# Mutating a minibinder against a bacterial acetyltransferase

The starting design is a 71-residue minibinder that lays two of its strands along an acetyltransferase from the Terrabacteria group, pairing with it through backbone hydrogen bonds. Every structure here is modelled, and every statement about binding is a prediction from that model rather than a measurement.

Target sequence: MSQRFQPDGRSNRERMLSGDEYIADDPDLQREWNRAANLVAAFNSTEGDDHVARDRILRELLGSVGEGTVVRPPLRCDYGYQTHIGARTFVNWGLICLDVARITIGDDVKIGPNVQLLTATHPIEPEPRRAKWEGSNVVAVGNPARIFRDIEG

Starting binder: GVEVEIDKDGVTITVGKATVRLPKENATIEIKNLQIERDDKLYQFDLTLTRDEDGKVKLKSLTIIKTDLSQ

In silico complex, binder last:
Amino acid sequence: MSQRFQPDGRSNRERMLSGDEYIADDPDLQREWNRAANLVAAFNSTEGDDHVARDRILRELLGSVGEGTVVRPPLRCDYGYQTHIGARTFVNWGLICLDVARITIGDDVKIGPNVQLLTATHPIEPEPRRAKWEGSNVVAVGNPARIFRDIEG
Amino acid sequence: GVEVEIDKDGVTITVGKATVRLPKENATIEIKNLQIERDDKLYQFDLTLTRDEDGKVKLKSLTIIKTDLSQ
């Protein structure tokens, strides 16, 4: 247990899932990461026409998968259970979900190849910090920010 | 239409009724080459959110490209 870790009755896994600071080098998290890696390897080695195996493994790997959804291997994720995909969604090959934080793909989405959805961990800082969010207006106005037109191309 | 919503709860990208969401945990968020196909158009998103030294989440970059796939 880290010297910076203040006991509050929660496991390190519970801290990660709630979005609090956590210690990544934790045996429970390592086991969960390895479980996902094994399921990812199994999914990615399925025969091209083995839709039954792909569906079964995907539902075991991911947090949720809606009915009628198809994912083409290869797929990569850190934990799997933090990734949720809705119904009737198609995901082409090469999806990477670094799902330390929750990733949600909705219903009826058609996703092209080689997409990366990346959440990254922060190591425990010497002093706790609080993020203060301010809205951004890169290509839109308002709060929440919205895009009213296509980017001119 | 296309909406990219960035607020205290995270990032939501919407194309019609299709959505992709990454929440703002204590994490850096990157969306690379997100391609959503809808109504014979391809929408590609690249987005990076980072944290500054004060812990504030900042939009570092956002690119949206729409390509007409019809004919």

Binder strand 3 pairs with target Thr104 and Gly106, and strand 4 with target Lys110, Gly112, Gln116 and Leu118. Their nonpolar side chains cover a patch that includes target Ile105, Val109, Val115 and Leu117. Each trial mutates the current lead, meaning the best design so far. Residues belong to the binder unless marked as the target's.

## Trial 1: Lys8 to Phe, Glu25 to His, Leu34 to Met

With Lys8 to Phe, Glu25 to His and Leu34 to Met, the design is predicted to bind much more weakly. Loop position 8 has no lasting contact either way, and position 25 still only grazes the target. Met34 keeps leucine's contact with target Val115 and also reaches target Leu117, but the binder adopts a different pose. No single mutation can be blamed.

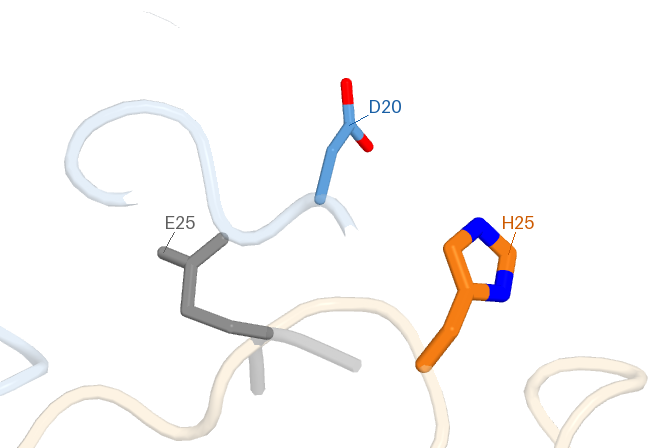
Glu25 to His near target Asp20, with the old binder laid onto the new pose, the old side chain gray, the new one orange and the target blue. Each close-up shows one of several predicted models, with close polar atoms joined by dashes; the text goes by what most predictions agree on, which may be fewer bonds.

## Trial 2: Val57 to Trp

Val57 to Trp gives a variant predicted to bind far more weakly. Valine, in strand 6, makes no steady contact, whereas tryptophan rests against target Trp133 and the pose shifts. Accommodating the bulky ring may cost more than the aromatic contact returns.

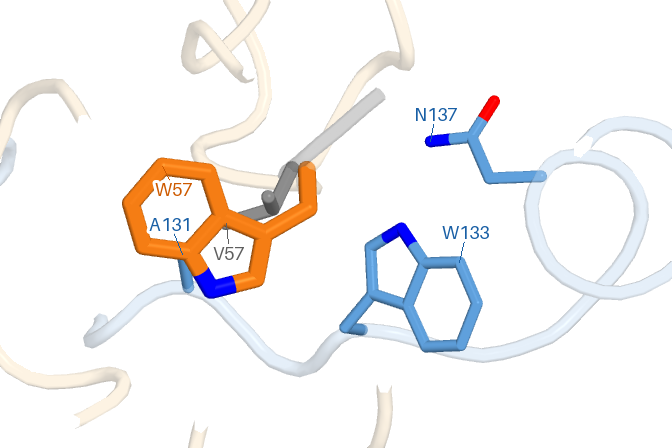
Val57 to Trp with target Ala131, Trp133 and Asn137.

## Trial 3: Asn33 to Leu, Lys56 to Trp, Ile64 to Phe

The combination of Asn33 to Leu, Lys56 to Trp and Ile64 to Phe is predicted to bind much more weakly, and cannot be placed reliably on the target. Asn33 hydrogen-bonds to the backbone of target Pro113 and Asn114, which a leucine side chain cannot do. The other two positions have no steady contacts to lose, though large rings there might disturb strand 6.

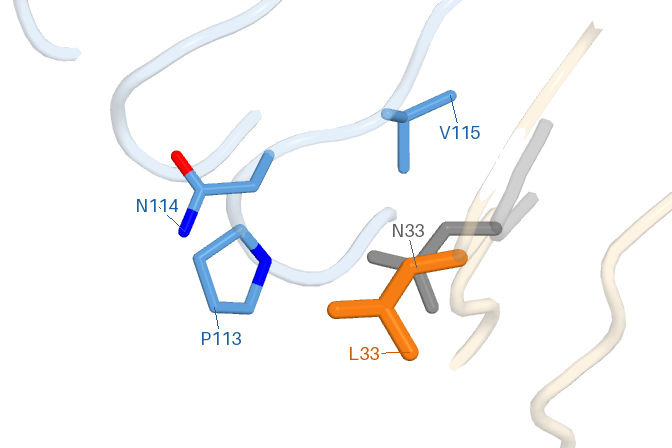
Asn33 to Leu, laid onto the earlier pose, with target Pro113, Asn114 and Val115.

## Trial 4: Arg21 to Lys

Arg21 to Lys leaves predicted binding about the same and is not kept. Both residues bond to target Thr104 backbone to backbone, which plausibly makes the side chain secondary. The pose shifts and Pro23 gains contact with target Ala101, without evident benefit.

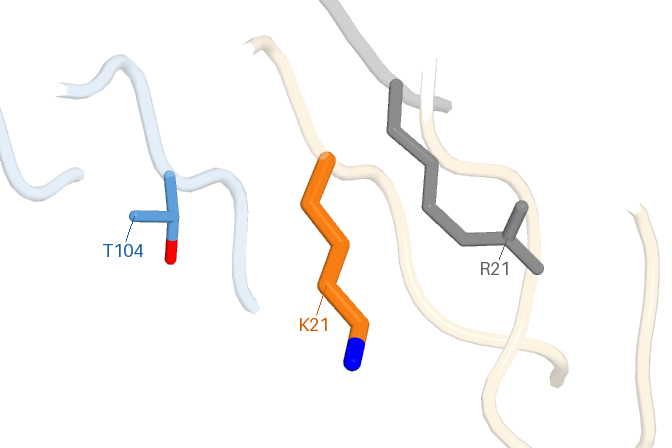
Arg21 to Lys beside target Thr104.

## Trial 5: Lys32 to Glu

After Lys32 to Glu, the design is predicted to bind far more weakly. The backbone bond and packing with target Gln116 survive, but packing against target Leu118 is lost. Lysine's long hydrocarbon stem probably covers that leucine better than the shorter glutamate can, and the charge reversal may also matter. New contacts with target Ala101, Pro123 and Ile124 in the shifted pose do not compensate.

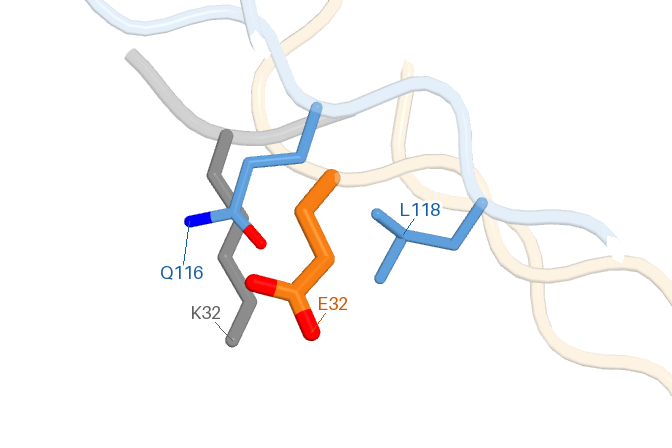
Lys32 to Glu with target Gln116 and Leu118.

## Trial 6: Ile64 to Leu

The Ile64 to Leu variant is predicted to bind much more weakly, with no dependable pose. Ile64 has no steady target contact, so the contacts do not explain this. One possibility is that strand 6 depends on isoleucine's beta-branched shape, which generally suits strands.

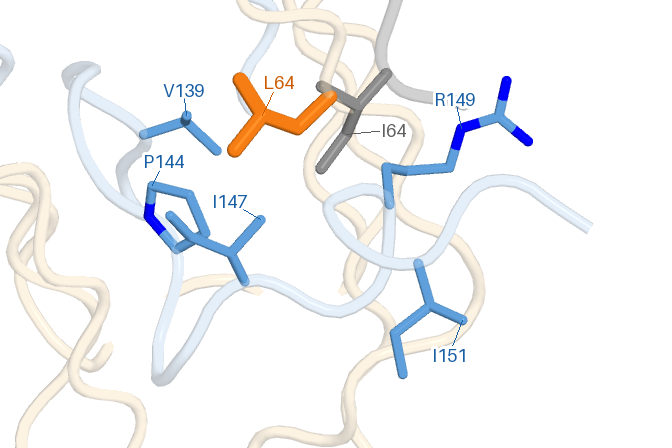
Ile64 to Leu with target Val139, Pro144, Ile147, Arg149 and Ile151.

## Trial 7: Val4 to Asp, Ala27 to Ser, Leu34 to Glu

Together, Val4 to Asp, Ala27 to Ser and Leu34 to Glu yield a design predicted to bind far more weakly, and its placement is uncertain. Val4 and Ala27 only brush the target, while Leu34 sits against target Val115. A carboxylate on that nonpolar surface is a likely liability, although aspartate could also unsettle strand 1.

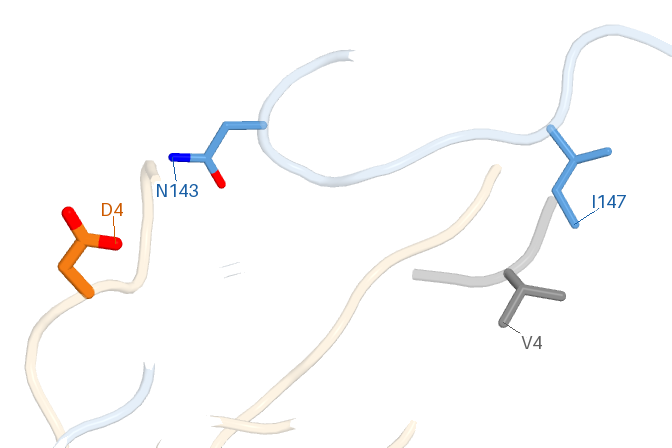
Val4 to Asp, laid onto the earlier pose, with target Asn143 and Ile147.

## Trial 8: Ile36 to Phe, Glu37 to Gly, Lys66 to Arg

Carrying Ile36 to Phe, Glu37 to Gly and Lys66 to Arg, the binder is predicted to bind much more weakly and has no trustworthy pose. In the current lead, Ile36 meets target Val109, Glu37 forms a backbone bond and a salt bridge with target Lys110, and Lys66 has no steady contact. Glycine cannot make that salt bridge and tends to loosen strands, while phenylalanine may crowd its site. Either could contribute.

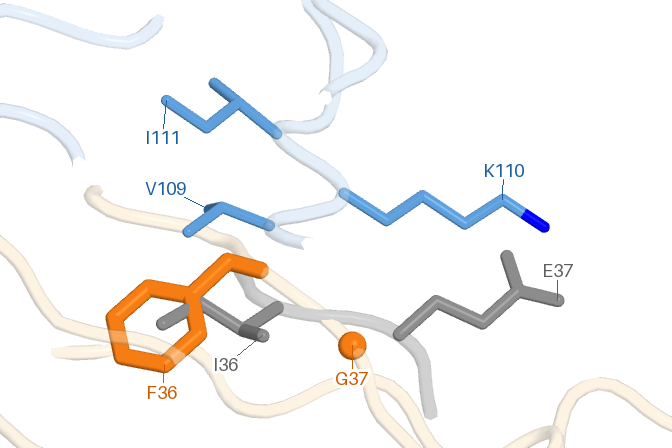
Ile36 to Phe and Glu37 to Gly with target Val109, Lys110 and Ile111.

## Trial 9: Asp7 to Thr

Predicted binding hardly changes with Asp7 to Thr. This strand 1 position goes from no lasting contact to a glancing one with target Ile151, apparently too little to matter. The starting design remains the current lead.

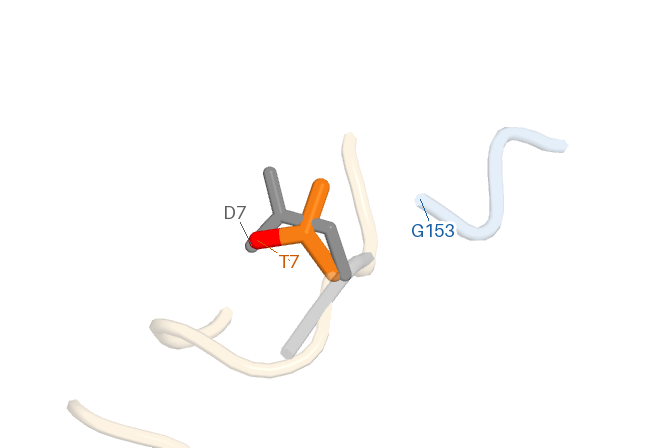
Asp7 to Thr near target Gly153, with the old binder laid onto the new pose.

## Trial 10: Glu3 to Thr, Glu25 to Asn, Val57 to Glu

With Glu3 to Thr, Glu25 to Asn and Val57 to Glu, the design is predicted to bind more tightly, and all three are carried forward in the current lead. Positions 3 and 57 have no steady contacts before or after. Glu25 skims target Ser18, Gly19 and Ala101, whereas Asn25 leaves the serine and also lightly touches target Thr119, Ala120 and Thr121. The pose shifts, bringing Pro23 against target Ala101. A shorter, neutral amide may fit this loop site better, but the trial does not isolate it.

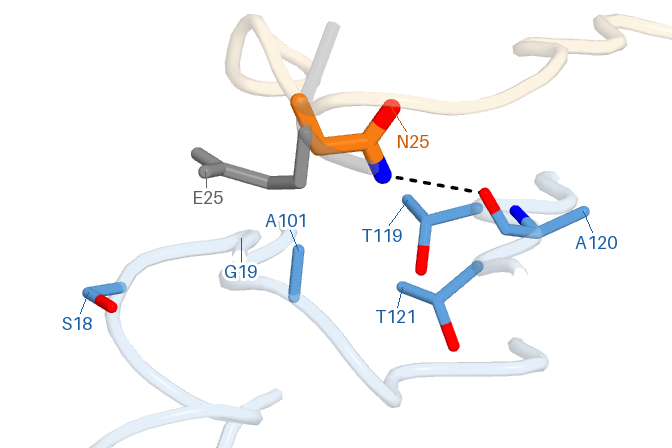
Glu25 to Asn with target Ser18, Gly19, Ala101, Thr119, Ala120 and Thr121.

## Trial 11: Thr3 to Val

The Thr3 to Val variant is predicted to bind about as tightly as the current lead, so threonine stays. Replacing the hydroxyl with a methyl group brings packing against target Phe148. The pairing is chemically reasonable, but it lies outside the two main binding strands and seems to add little.

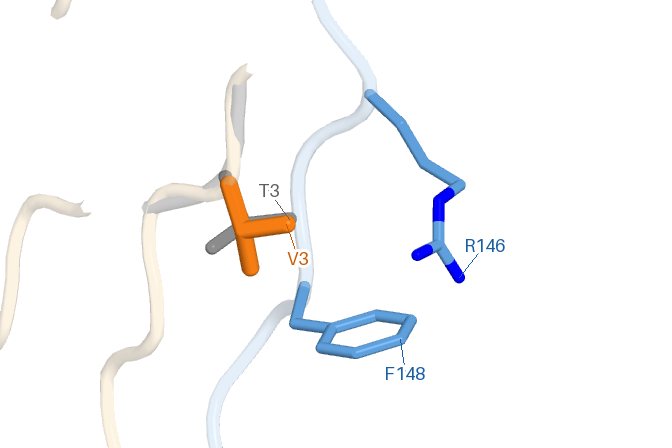
Thr3 to Val near target Arg146 and Phe148, with the old binder laid onto the new pose.

## Trial 12: Val20 to Gln, Ile36 to Gln, Leu62 to Phe

Val20 to Gln, Ile36 to Gln and Leu62 to Phe produce a variant predicted to bind far more weakly, with no reliable placement. All three original residues touch nonpolar partners: Val20 meets target Ile105 and Leu117, Ile36 meets target Val109, and Leu62 meets target Ile147. Burying polar amides on such surfaces is probably costly, though the phenylalanine's share is unknown.

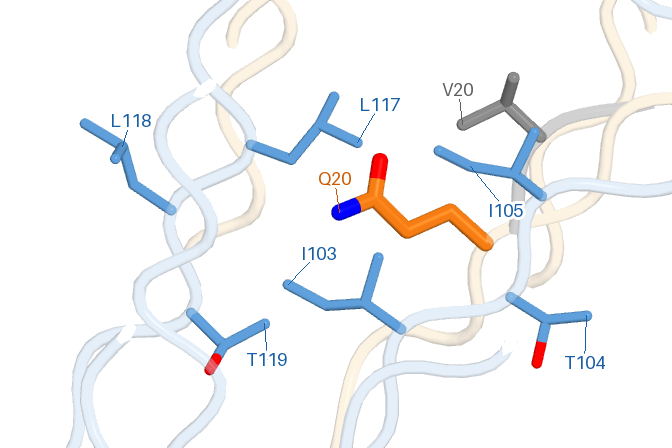
Val20 to Gln, laid onto the earlier pose, with target residues including Ile103, Ile105 and Leu117.

## Trial 13: Glu53 to Gln

Glu53 to Gln makes no real difference to predicted binding and is not retained. Neither loop residue holds a target contact, so this charge appears unimportant. The pose shifts and Asn26 loses its packing against target Gly19, at no apparent cost.

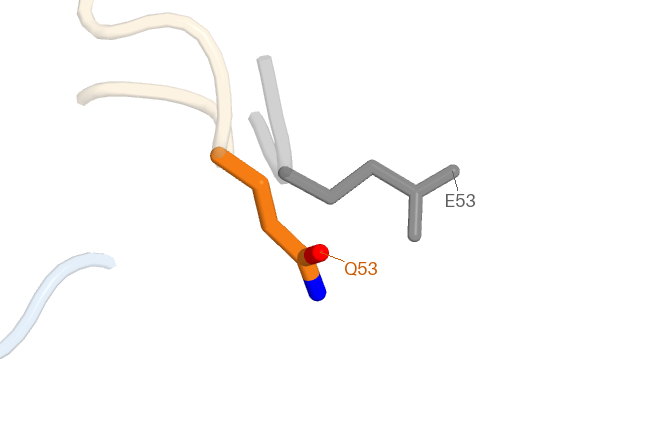
Glu53 to Gln, with the old binder laid onto the new pose and no target residue close enough to draw.

## Trial 14: Pro23 to Ser

Pro23 to Ser gives a variant predicted to bind more tightly, and it becomes the current lead. Proline lies against target Ala101 and Arg102 but has no backbone NH to donate. Serine keeps the contact with target Arg102 and adds a backbone-to-backbone hydrogen bond to it, so the gain plausibly comes from extending the pairing of strand 3. As the pose adjusts, Asn25 settles against target Ala101 and Leu22 loses its packing with target Ile103.

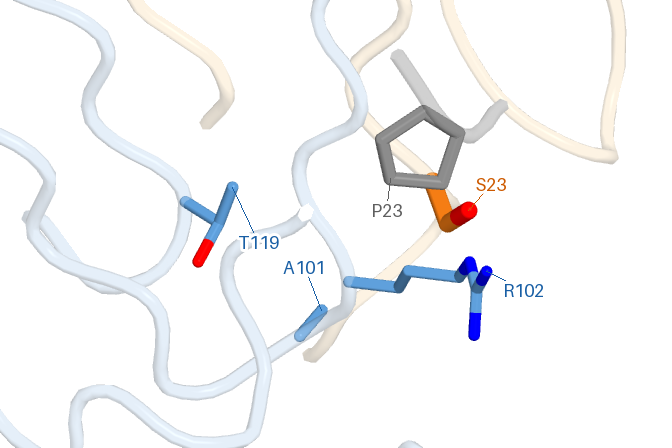
Pro23 to Ser with target Ala101, Arg102 and Thr119.

## Trial 15: Leu34 to Ile, Glu37 to Asp, Leu62 to Phe

The combination of Leu34 to Ile, Glu37 to Asp and Leu62 to Phe is predicted to bind much more weakly. Ile34 still covers target Val115. The shorter Asp37 keeps its backbone bond and packing with target Lys110 but loses the salt bridge, and Ile36 no longer packs against target Val109.

Meanwhile, position 62 goes from grazing target Lys132 to lying against target Trp133 and Val138. Glu5 gains a salt bridge with target Arg146, and Ile64 reaches target Ile151. The losses along strand 4 may outweigh these gains, though the mutations are not separated.

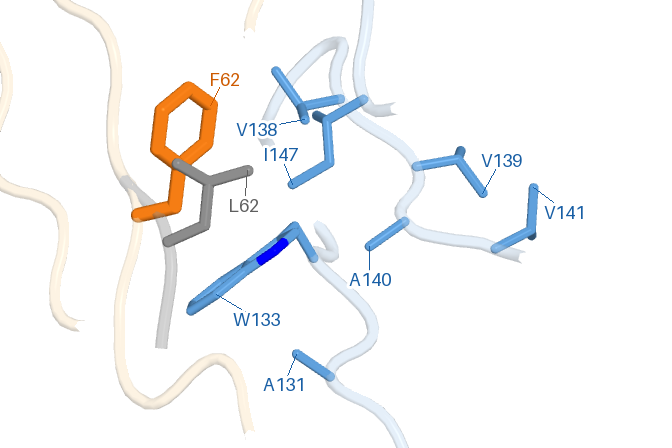
Leu62 to Phe with target residues including Trp133, Val138 and Ile147.

## Trial 16: Asn33 to Tyr

After Asn33 to Tyr, predicted binding is essentially unchanged, and asparagine stays. Its hydrogen bonds to the backbone of target Pro113 and Asn114 give way to light contacts from target Pro113 through Gln116. Those bonds therefore look dispensable, which shifts suspicion in trial 3 toward the strand 6 mutations.

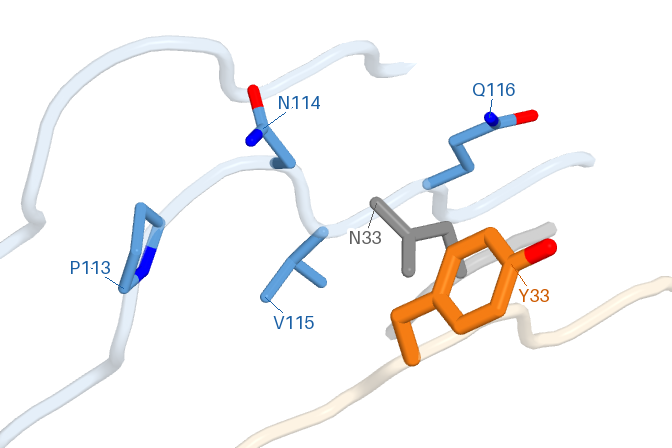
Asn33 to Tyr with target Pro113, Asn114, Val115 and Gln116.

## Trial 17: Arg21 to Tyr, Thr28 to Ile, Ile29 to Val

With Arg21 to Tyr, Thr28 to Ile and Ile29 to Val, the design is predicted to bind about as tightly as before, and none is kept. Tyr21 preserves the backbone bond to target Thr104 and adds packing there. Ile28 rests against target Thr121 and His122, where threonine only skims the surface, and position 29 still just brushes target Leu118. The effects may be small or may cancel.

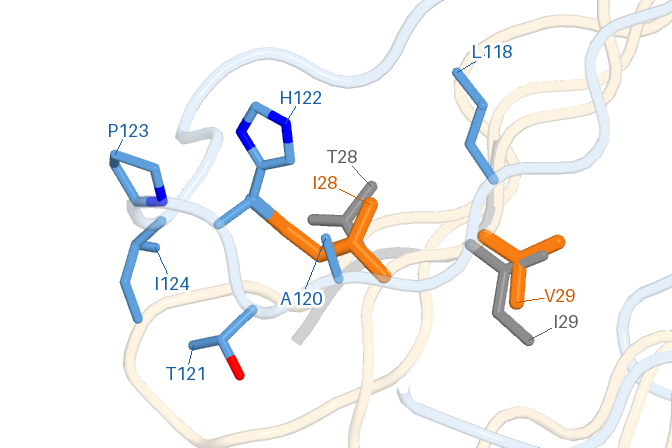
Thr28 to Ile and Ile29 to Val with target residues including Leu118, Thr121 and His122.

## Trial 18: Lys58 to Glu

Lys58 to Glu leaves predicted binding about level and is not adopted. Neither side chain makes a steady contact from this strand 6 position. That may be why the charge reversal is tolerated here but not at Lys32, which sits in the interface.

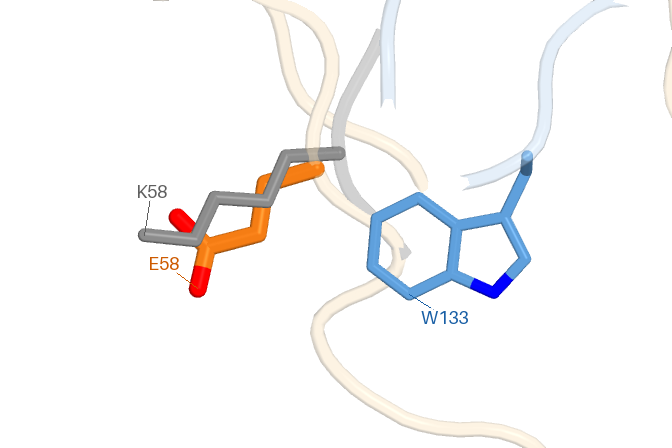
Lys58 to Glu near target Trp133, with the old binder laid onto the new pose.

## The resulting design and what the target wants

The best design overall comes from trial 14 and carries Glu3 to Thr, Pro23 to Ser, Glu25 to Asn and Val57 to Glu. It is predicted to bind much more tightly than the start, with a confidently modelled interface.

Final binder: GVTVEIDKDGVTITVGKATVRLSKNNATIEIKNLQIERDDKLYQFDLTLTRDEDGKEKLKSLTIIKTDLSQ

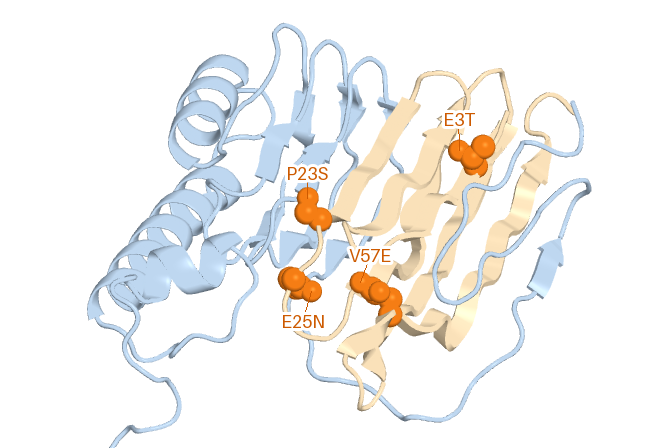
The whole final complex, with the target pale blue, the binder pale orange and side chains that differ from the start as orange spheres.

The predictions favor backbone pairing along both binding strands: positions 19, 21 and 23 with target Gly106, Thr104 and Arg102, and positions 30, 32, 35 and 37 with target Leu118, Gln116, Gly112 and Lys110. Position 23 does better with serine than proline, probably for its free backbone NH. Nearby, Asn25 packs against target Ala101 and Thr119 and bonds to the latter's backbone, though its own contribution is untested.

They also favor keeping Ala18, Val20, Leu22, Ile31, Leu34 and Ile36 nonpolar over the target's hydrophobic patch, lysine at 32 to reach target Leu118, and glutamate at 37 to bridge to target Lys110. Positions 21 and 33 accept some variety, as do 3, 7, 53 and 58.

The mutations to avoid, on these predictions, are glutamate at 32, tryptophan at 57 and leucine at 64, each damaging alone. Polar residues at 20, 34 or 36 and shorter residues at 37 also look unfavorable, though that evidence comes only from combinations. Extra packing outside the paired strands is not enough in itself, so the models favor preserving and extending the pairing first.